# Shaping a nanobody around an antitoxin's isoleucine

Let's begin with an isoleucine. It sits in a loop of our target, a YwqK family antitoxin from Myxococcia, just after a glycine and a serine, and several side chains of the starting nanobody gathered around it.

The target sequence: MARWLSLLALAALIGCDKDCPPGTTLFKGRDKLVGRHVEVCARNGSIGRHGLYKEFYDSAGKHLARKGEYKEDQPFGLFVTYDAKGKVDAVECFDATGKRVWKDGKAKDETAGGRACL

The starting nanobody: EVQLVESGGGLVQTGGSLRLSCTASGSTISTYAMGWYRQVPGTQYELVAGIDIDGSTNYEDSVKGRFTISRDNAKNTLYLQMNSLKPEDTGMYYCAGFSGSSNEYSWGQGTQVTVSS

Modelled complex:
């Protein structure tokens, strides 16, 4: 009995950091363009990013540097950047077309003080 | 570990053509989902064309009808045929692949494409 399908509803509400959506698989490795270890969801059998995205300062995946979400290989919603001590450093908002509509380079929390991401 | 090496980039005039190659070593690409990404410096990289494990292809809207992704599993090589090139196609082109069996996401080093007017 597969219960992993129910996890996606919870992920959508809290800025999920756990499982990839149904029909996607979590992949891990060094991203040479970013220069860091990443964990990224992609549609099963496809190259396109869809779901969770994380970057780490370290190769073991212990020190989060940035996280967000992709839809159809476009950034979507909030991307949060952390400093080396794990504190929030910046937050960016991407709209449904993958365009960045604002950035808070002085953000103190992962929601940028509850600022709407449209 | 798998290594991907791109080649075939260069300078070309508007309306011209290029064929990019991405040769894999250390693993066969027959079980990989593969794709080509491009990046203009200072921007996020974007998926230009992808080819799924089952051979289905997908393209970014701005390149449909002009670019063709294909692979030759016997040569362990991915291709991108780029026709009717425009200055906005200028960028660094990267080969990428996902292996379902190893859960690895791999990138090449990139090849520069520059389209002049």
């Amino acid at each position: 009995m597969a219960r992993w399908l129910s996890l996606l509803a919870l992920a959508a509400l809290i800025g999920c950091d756990k499982d990839c959506p149904p029909g996607t698989t979590l992949f891990k490795g060094r991203d040479k363009l970013v220069g860091r270890h990443v964990e990224v969801c992609a549609r099963n059998g496809s190259i396109g990013r869809h779901g969770l995205y994380k970057e780490f300062y370290d190769s073991a995946g212990k020190h989060l540097a940035r996280k967000g979400e992709y839809k159809e290989d476009q950034p979507f919603g909030l991307f949060v950047t952390y400093d080396a001590k794990g504190k929030v450093d910046a937050v960016e908002c991407f709209d449904a077309t993958g365009k960045r509509v604002w950035k808070d380079g002085k953000a103190k929390d992962e929601t940028a003080g509850g600022r709407a991401c449209l | 570990e798998v290594q991907l090496v791109e080649s075939g980039g260069g300078l070309v005039q508007t309306g011209g053509s290029l064929r990019l190659s991405c040769t894999a070593s250390g693993s066969t690409i027959s079980t990989y989902a593969m794709g080509w990404y491009r990046q203009v410096p200072g921007t996020q990289y974007e998926l230009v064309a992808g080819i799924d494990i089952d051979g289905s292809t997908n393209y970014e809207d701005s390149v449909k009808g002009r670019f063709t992704i294909s692979r030759d599993n016997a040569k362990n090589t991915l291709y991108l045929q780029m026709n009717s090139l425009k200055p906005e196609d200028t960028g660094m082109y990267y080969c990428a692949g996902f292996s379902g069996s190893s859960n690895e996401y791999s990138w090449g080093q990139g090849t520069q494409v520059t389209v002049s007017s």

Nobody measured binding here: every structure and every effect came from prediction. Numbering runs sequentially along each chain, without an antibody scheme.

That isoleucine was the target's Ile47, and the binder met it with Ala33 from CDR1, Tyr105 from CDR3, and framework residues Tyr37 and Leu47. The binder's CDR2 lay against target Gly45 and Ser46, its Phe98 against target Phe27, and its framework also reached target Asp31, Leu33, Arg49 and Asp73.

A script chose the swaps, all of them in the binder. Each variant was built on, and compared with, the best design up to that point, which I'll call the reference.

## 1. Phe98→Tyr + Ser99→Ile

With Phe98→Tyr + Ser99→Ile in place, predicted binding was weaker than for the starting design. In CDR3, Phe98 had rested against the target's Phe27, which Ser99 only grazed. Both swaps added bulk, but the variant could not be placed reliably, so we had no new contacts to explain the loss.

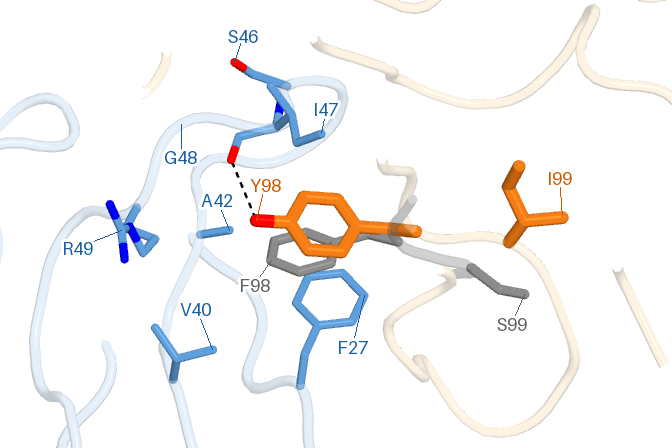
Phe98→Tyr + Ser99→Ile near target Phe27 and Ile47, with old side chains in gray, new ones in orange and target residues in blue. In every panel, a dashed line is a polar contact in that particular model; the text goes by what most predictions agree on, which may be fewer bonds.

## 2. Ile53→Thr + Phe98→Lys + Asn103→Pro

Binding-wise, the Ile53→Thr + Phe98→Lys + Asn103→Pro variant was predicted to be about unchanged. In CDR2, Thr53 added a hydrogen bond to the backbone of target Gly45. Lys98 gave up the aromatic contact with target Phe27, while Pro103 settled against that ring and target Thr25. Binder Tyr37 lost target Asp73. Gains and losses may have cancelled, and the starting design remained the reference.

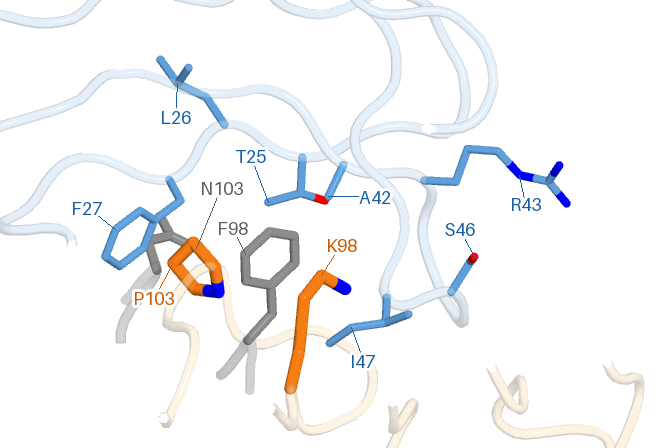
Phe98→Lys + Asn103→Pro beside target Thr25, Phe27 and Ile47.

## 3. Met34→Leu + Ile53→Thr

The predicted outcome of Met34→Leu + Ile53→Thr for engagement of the target was an improvement. Local contacts did not explain it: Leu34 in CDR1 only brushed target Ile47, as methionine had, and Thr53 kept the backbone pairing with target Gly45. Farther away, binder Tyr105 gained hydrogen bonds to target Asp31 and the Lys28 backbone, while binder Tyr37 let go of target Ile47 and Asp73. Both swaps went into the new reference.

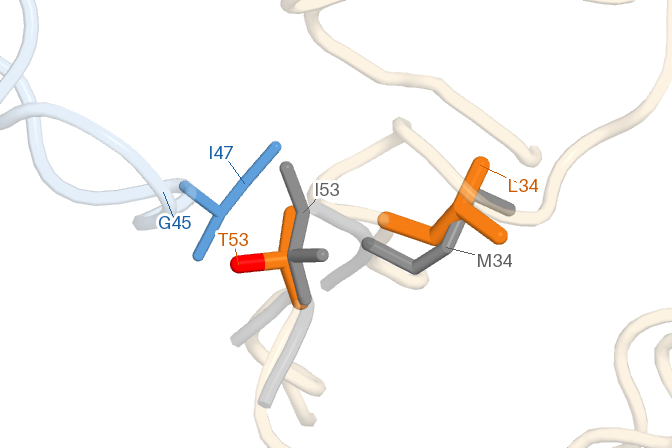
Met34→Leu + Ile53→Thr with target Gly45 and Ile47.

## 4. Thr53→Asp + Asn103→Pro

Carrying Thr53→Asp + Asn103→Pro, the binder was expected to attach far less firmly. No dependable complex emerged. In the reference, Thr53 lay against target Gly45, and Asn103 paired its backbone with target Lys28. A charge beside that glycine could be costly, and proline has no backbone NH to donate, but we could not separate the two effects.

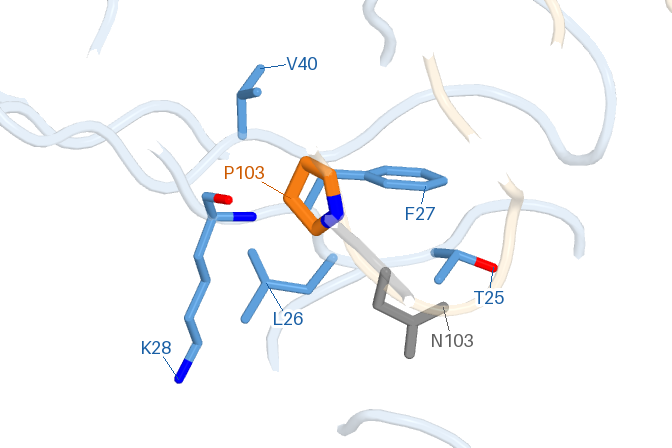
Asn103→Pro, overlaid on the reference pose, near target Phe27 and Lys28.

## 5. Gly50→Asn + Asp52→Ser + Phe98→Lys

With Gly50→Asn + Asp52→Ser + Phe98→Lys in place, modelled binding was stronger than for the reference. The binder settled differently. Where Gly50 in CDR2 had offered no side chain, Asn50 leaned on target Ile47 and hydrogen-bonded to target Asp73, and binder Tyr37 regained both partners.

Ser52 and Lys98 actually touched less than their predecessors, which had lain against target Ser46 and the patch around Phe27, respectively. Asn50 was thus a tempting explanation, since an amide suits a spot beside a carboxylate, but it was never tested alone. All three swaps were carried forward.

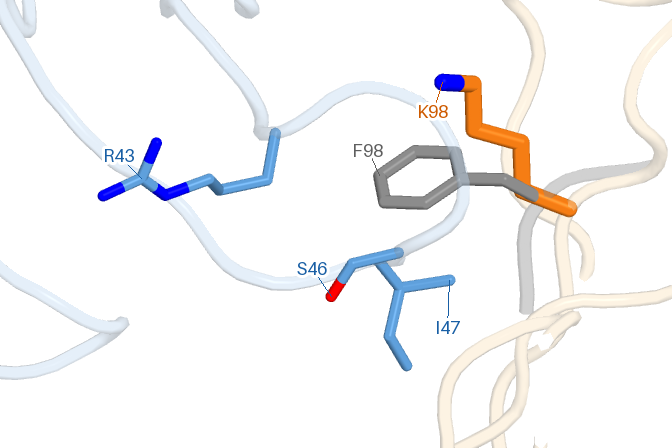
Phe98→Lys near target Arg43, Ser46 and Ile47, with the earlier binder overlaid on the new pose.

## 6. Leu34→Tyr + Gly35→Arg

Binding-wise, the Leu34→Tyr + Gly35→Arg variant was severely impaired in the prediction. Both CDR1 positions had been just within reach of target Ile47, and afterwards the binder's placement was uncertain. Position 34 usually points into a nanobody's core and position 35 toward this binding face, so either larger side chain might have caused crowding.

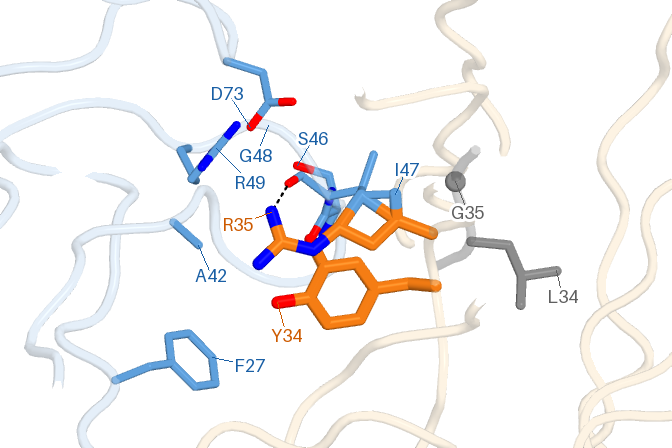
Leu34→Tyr + Gly35→Arg near target Ile47, Arg49 and Asp73.

## 7. Ser52→Asn

The computed outcome of Ser52→Asn for target engagement was a loss. Yet serine had only skimmed target Ser46, whereas asparagine pressed against it and made a hydrogen bond. Look along CDR2, though: binder Asn50 lost its bond to target Asp73, and binder Tyr37 no longer nestled against that aspartate. The local gain seemed to come at the expense of a more valuable contact.

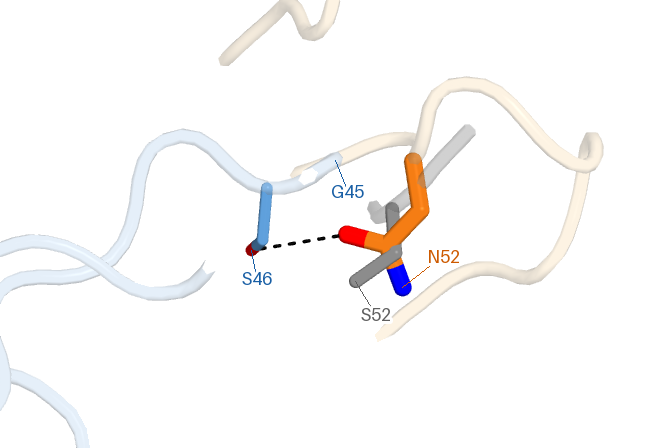
Ser52→Asn beside target Gly45 and Ser46.

## 8. Ser52→Thr + Asn103→Ser + Glu104→Lys

Carrying Ser52→Thr + Asn103→Ser + Glu104→Lys, the binder was predicted to hold on much less firmly. All three original residues had been peripheral, Ser52 near target Ser46 and the CDR3 pair near target Phe27. The charge reversal might have been unwelcome close to the target's Lys28, but without a trustworthy complex that remained a guess.

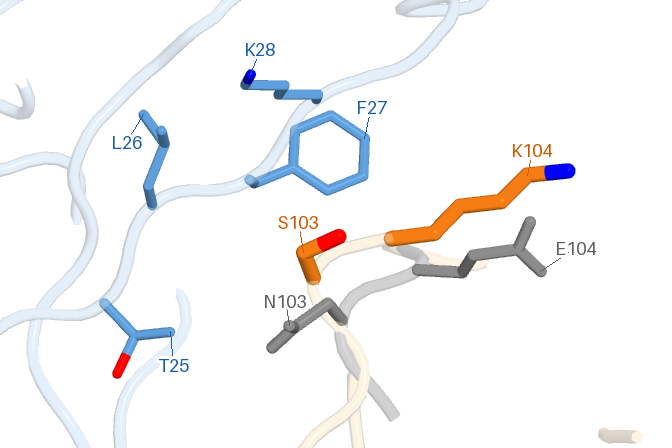
Asn103→Ser + Glu104→Lys, overlaid on the reference pose, near target Phe27 and Lys28.

## 9. Asn103→Pro

With Asn103→Pro alone, predicted binding was about the same as for the reference. Asparagine had hardly reached target Phe27, while proline lay against both it and target Thr25. Proline rings often sit well on aromatic ones, but here the extra contact brought no clear benefit, and the swap was not kept. Its tolerance here cast some suspicion on Asp53 in variant 4, although the background had changed.

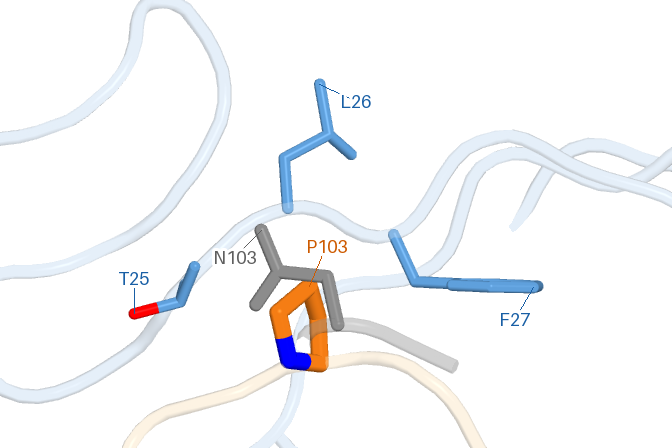
Asn103→Pro beside target Thr25, Leu26 and Phe27.

## 10. Gly35→Asp + Tyr59→Ser

Binding-wise, the Gly35→Asp + Tyr59→Ser variant was predicted to be badly impaired. Gly35 had sat near target Ile47, and Tyr59, in CDR2, at the fringe by target Gln74. The variant found no convincing position. Burying a carboxylate beside an isoleucine would be expensive, though removing the tyrosine could also have mattered.

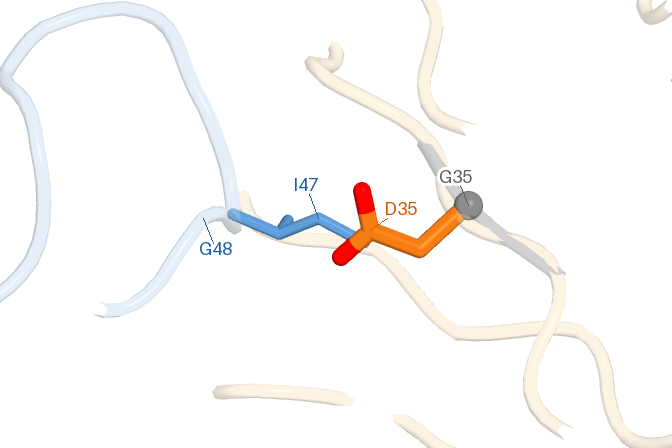
Gly35→Asp, overlaid on the reference pose, beside target Ile47 and Gly48.

## 11. Gly35→Arg + Thr53→Val + Tyr59→Phe

The modelled outcome of Gly35→Arg + Thr53→Val + Tyr59→Phe was a large loss of engagement. Again we had no reliable arrangement to inspect. Valine removed the hydroxyl from Thr53, which had been hydrogen-bonding to target Gly45, and Phe59 removed another at the edge of the site. My suspicion fell on the long, charged Arg35 beside target Ile47, a swap shared with variant 6.

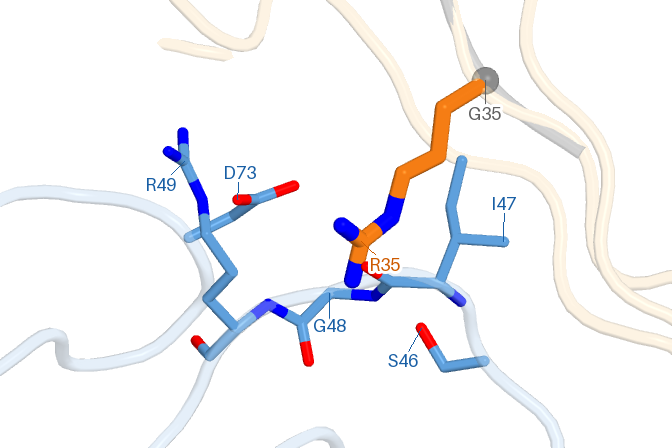
Gly35→Arg, overlaid on the reference pose, near target Ile47, Arg49 and Asp73.

## 12. Tyr105→Lys

Carrying Tyr105→Lys, the binder was expected to attach far less firmly. This CDR3 tyrosine had lain against target Phe27 and Ile47 and hydrogen-bonded to the Ile47 backbone. With lysine, no well-defined complex was found. A flexible, charged side chain was probably a poor match for those two hydrophobic neighbors.

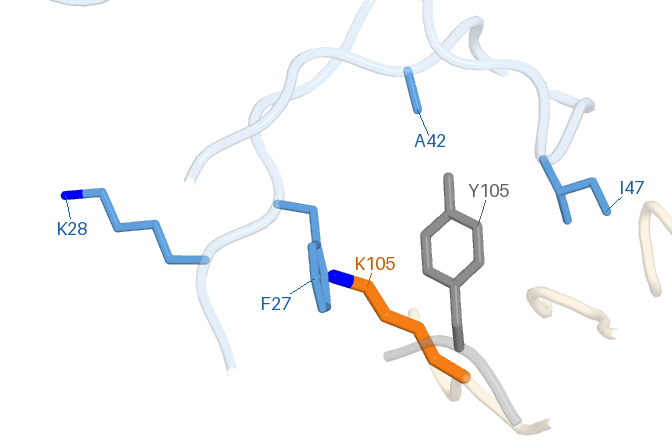
Tyr105→Lys, overlaid on the reference pose, near target Phe27 and Ile47.

## 13. Asn50→His + Gly97→Trp + Tyr105→Met

With Asn50→His + Gly97→Trp + Tyr105→Met in place, computed binding was far weaker than for the reference. All three positions bordered target Ile47. The swaps replaced the amide bonded to target Asp73, put the largest side chain where CDR3 had had none, and removed a ring from beside target Phe27. The binder could not be positioned with any certainty, and any of them might have been responsible.

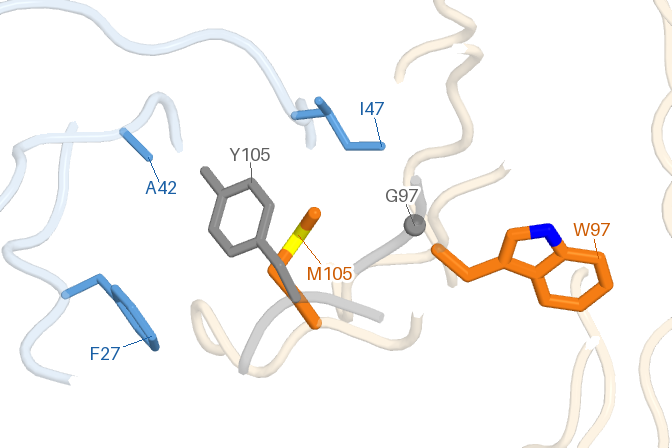
Gly97→Trp + Tyr105→Met near target Phe27, Ala42 and Ile47.

## 14. Thr53→Phe + Lys98→Met + Asn103→Lys

Binding-wise, the Thr53→Phe + Lys98→Met + Asn103→Lys variant was heavily impaired in the prediction. Locally it looked attractive. Phe53 kept the backbone pairing with target Gly45, though not threonine's additional bond. Met98 reached target Phe27, Ala42 and Ile47, and Lys103 met target Thr25, Phe27 and the Lys28 backbone.

But the whole binder moved, and its framework Tyr45 lost its bond to target Asp31 and its seat against Val34 and Arg49. Richer CDR3 contacts apparently could not make up for that rearrangement.

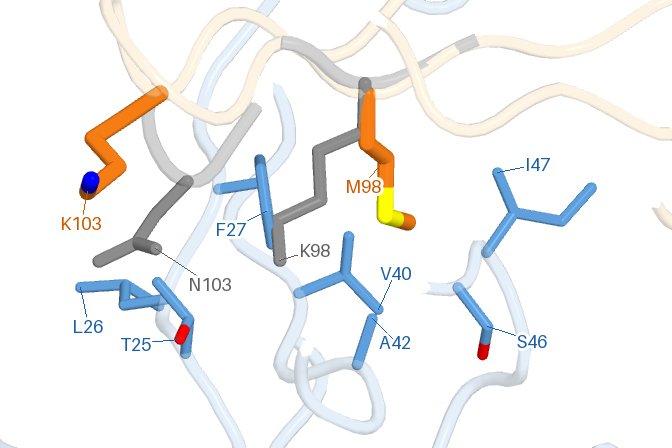
Lys98→Met + Asn103→Lys near target Thr25, Phe27 and Ile47, with the earlier binder overlaid on the new pose.

## 15. Ala96→Leu + Tyr105→Phe

The predicted outcome of Ala96→Leu + Tyr105→Phe for engagement was a loss. In CDR3, Leu96 made fuller contact with target Ile47 than alanine had. Phe105, lacking the hydroxyl, left that isoleucine for target Phe27 through Arg30 and Val38. Meanwhile binder Asn50 lost its bond to target Asp73, as in variant 7, and binder Asn58 lost its bond to the target's Glu72 backbone. Those polar losses may have outweighed the added hydrophobic contact.

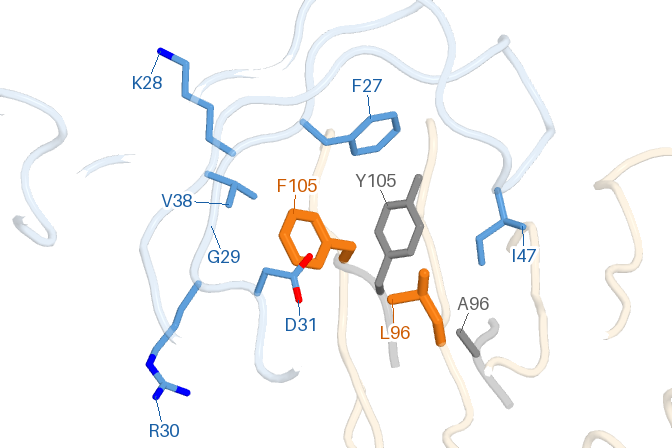
Ala96→Leu + Tyr105→Phe with target Phe27, Arg30, Val38 and Ile47.

## 16. Gly35→Tyr

Carrying Gly35→Tyr, the binder was predicted to attach much less firmly. Here position 35 changed on its own, and that was enough to leave the complex unresolved. Arginine, aspartate and now tyrosine had all accompanied large losses, so size seemed a better explanation than charge. The glycine probably left room for target Ile47.

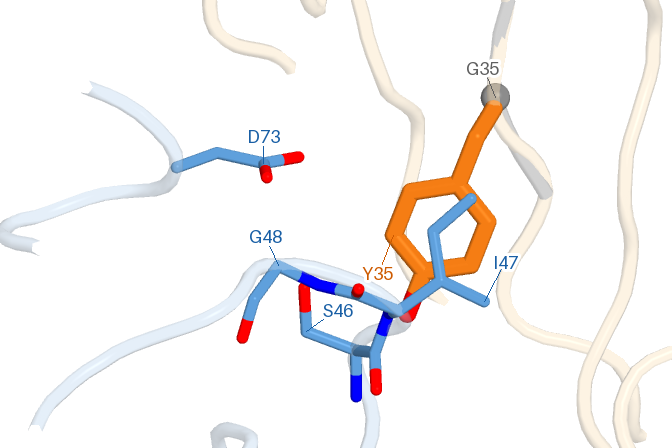
Gly35→Tyr, overlaid on the reference pose, near target Ile47 and Asp73.

## 17. Ala33→Ile

With Ala33→Ile in place, modelled binding was far weaker than for the reference. The alanine's methyl group, in CDR1, had fitted against target Ser46, and with isoleucine no credible placement remained. A branched side chain likely needed more space than the target's loop allowed.

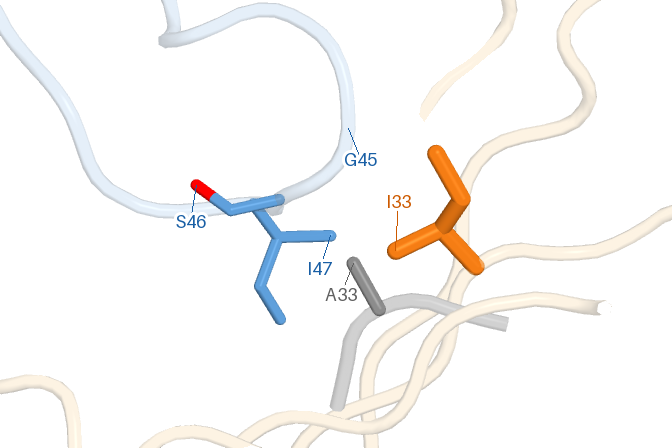
Ala33→Ile beside target Gly45, Ser46 and Ile47.

## 18. Tyr105→Val

Binding-wise, the Tyr105→Val variant was predicted to be greatly improved. Valine gave up the tyrosine's contact with target Phe27 and its bond to the Ile47 backbone, keeping only the hydrophobic contact with Ile47.

Around it, binder Glu104 came to rest on target Phe27, binder Lys98 bonded to the target's Ser46 backbone, and binder Trp107 took over from Tyr45 in bonding to target Asp31. A compact side chain may have let these neighbors settle closer. This variant became the reference.

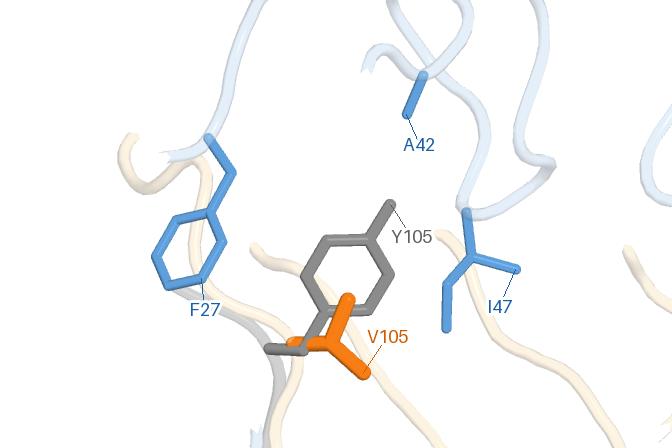
Tyr105→Val with target Phe27, Ala42 and Ile47.

## 19. Val105→Met

The computed outcome of Val105→Met for target engagement was a large loss. Methionine still touched target Ile47, but binder Ala33 lost that isoleucine, binder Glu104 left target Phe27, and the bond to target Asp31 passed from binder Trp107 back to Tyr45. Being hydrophobic was apparently not enough, and the longer chain seemed to undo the close fit. Valine stayed.

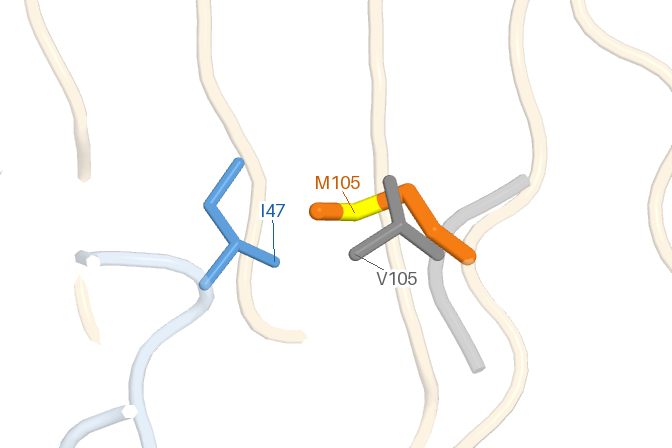
Val105→Met beside target Ile47.

## What this target wants

The best design was variant 18, which carried Met34→Leu + Gly50→Asn + Asp52→Ser + Ile53→Thr + Phe98→Lys + Tyr105→Val. Its interface was modelled with confidence, and its predicted binding was far better than the starting design's.

Its sequence: EVQLVESGGGLVQTGGSLRLSCTASGSTISTYALGWYRQVPGTQYELVANISTDGSTNYEDSVKGRFTISRDNAKNTLYLQMNSLKPEDTGMYYCAGKSGSSNEVSWGQGTQVTVSS

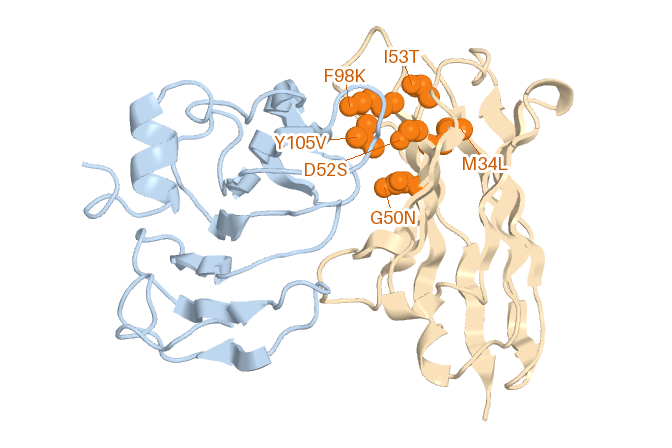
The final complex, with the target in pale blue, the binder in pale orange and side chains that differ from the start as orange spheres.

So what did the predictions favor? Above all, they favored a close fit around target Ile47, made by binder Ala33, Tyr37, Asn50 and Val105. That meant a small residue at 33, glycine at 35 and a short, branched hydrophobic side chain at 105, the only gain traced to a single swap.

Beside that center, they favored uncharged hydrogen-bond donors for target Asp73, supplied by binder Tyr37 and Asn50. Along target Gly45 and Ser46, the favored design used small polar residues, Ser52 and Thr53, together with Lys98, although only serine was compared in isolation. The binder's framework aromatics Tyr45, Tyr94 and Trp107 covered target Leu33, with Tyr45 also bonding to target Arg49 and Trp107 to target Asp31.

The predictions argued against bulk at binder positions 33 and 35, and against long or charged side chains at 105. They gave no reward for extra contact with target Phe27 from position 103, and they disfavored variants that gained local contacts while losing the bond between binder Asn50 and target Asp73.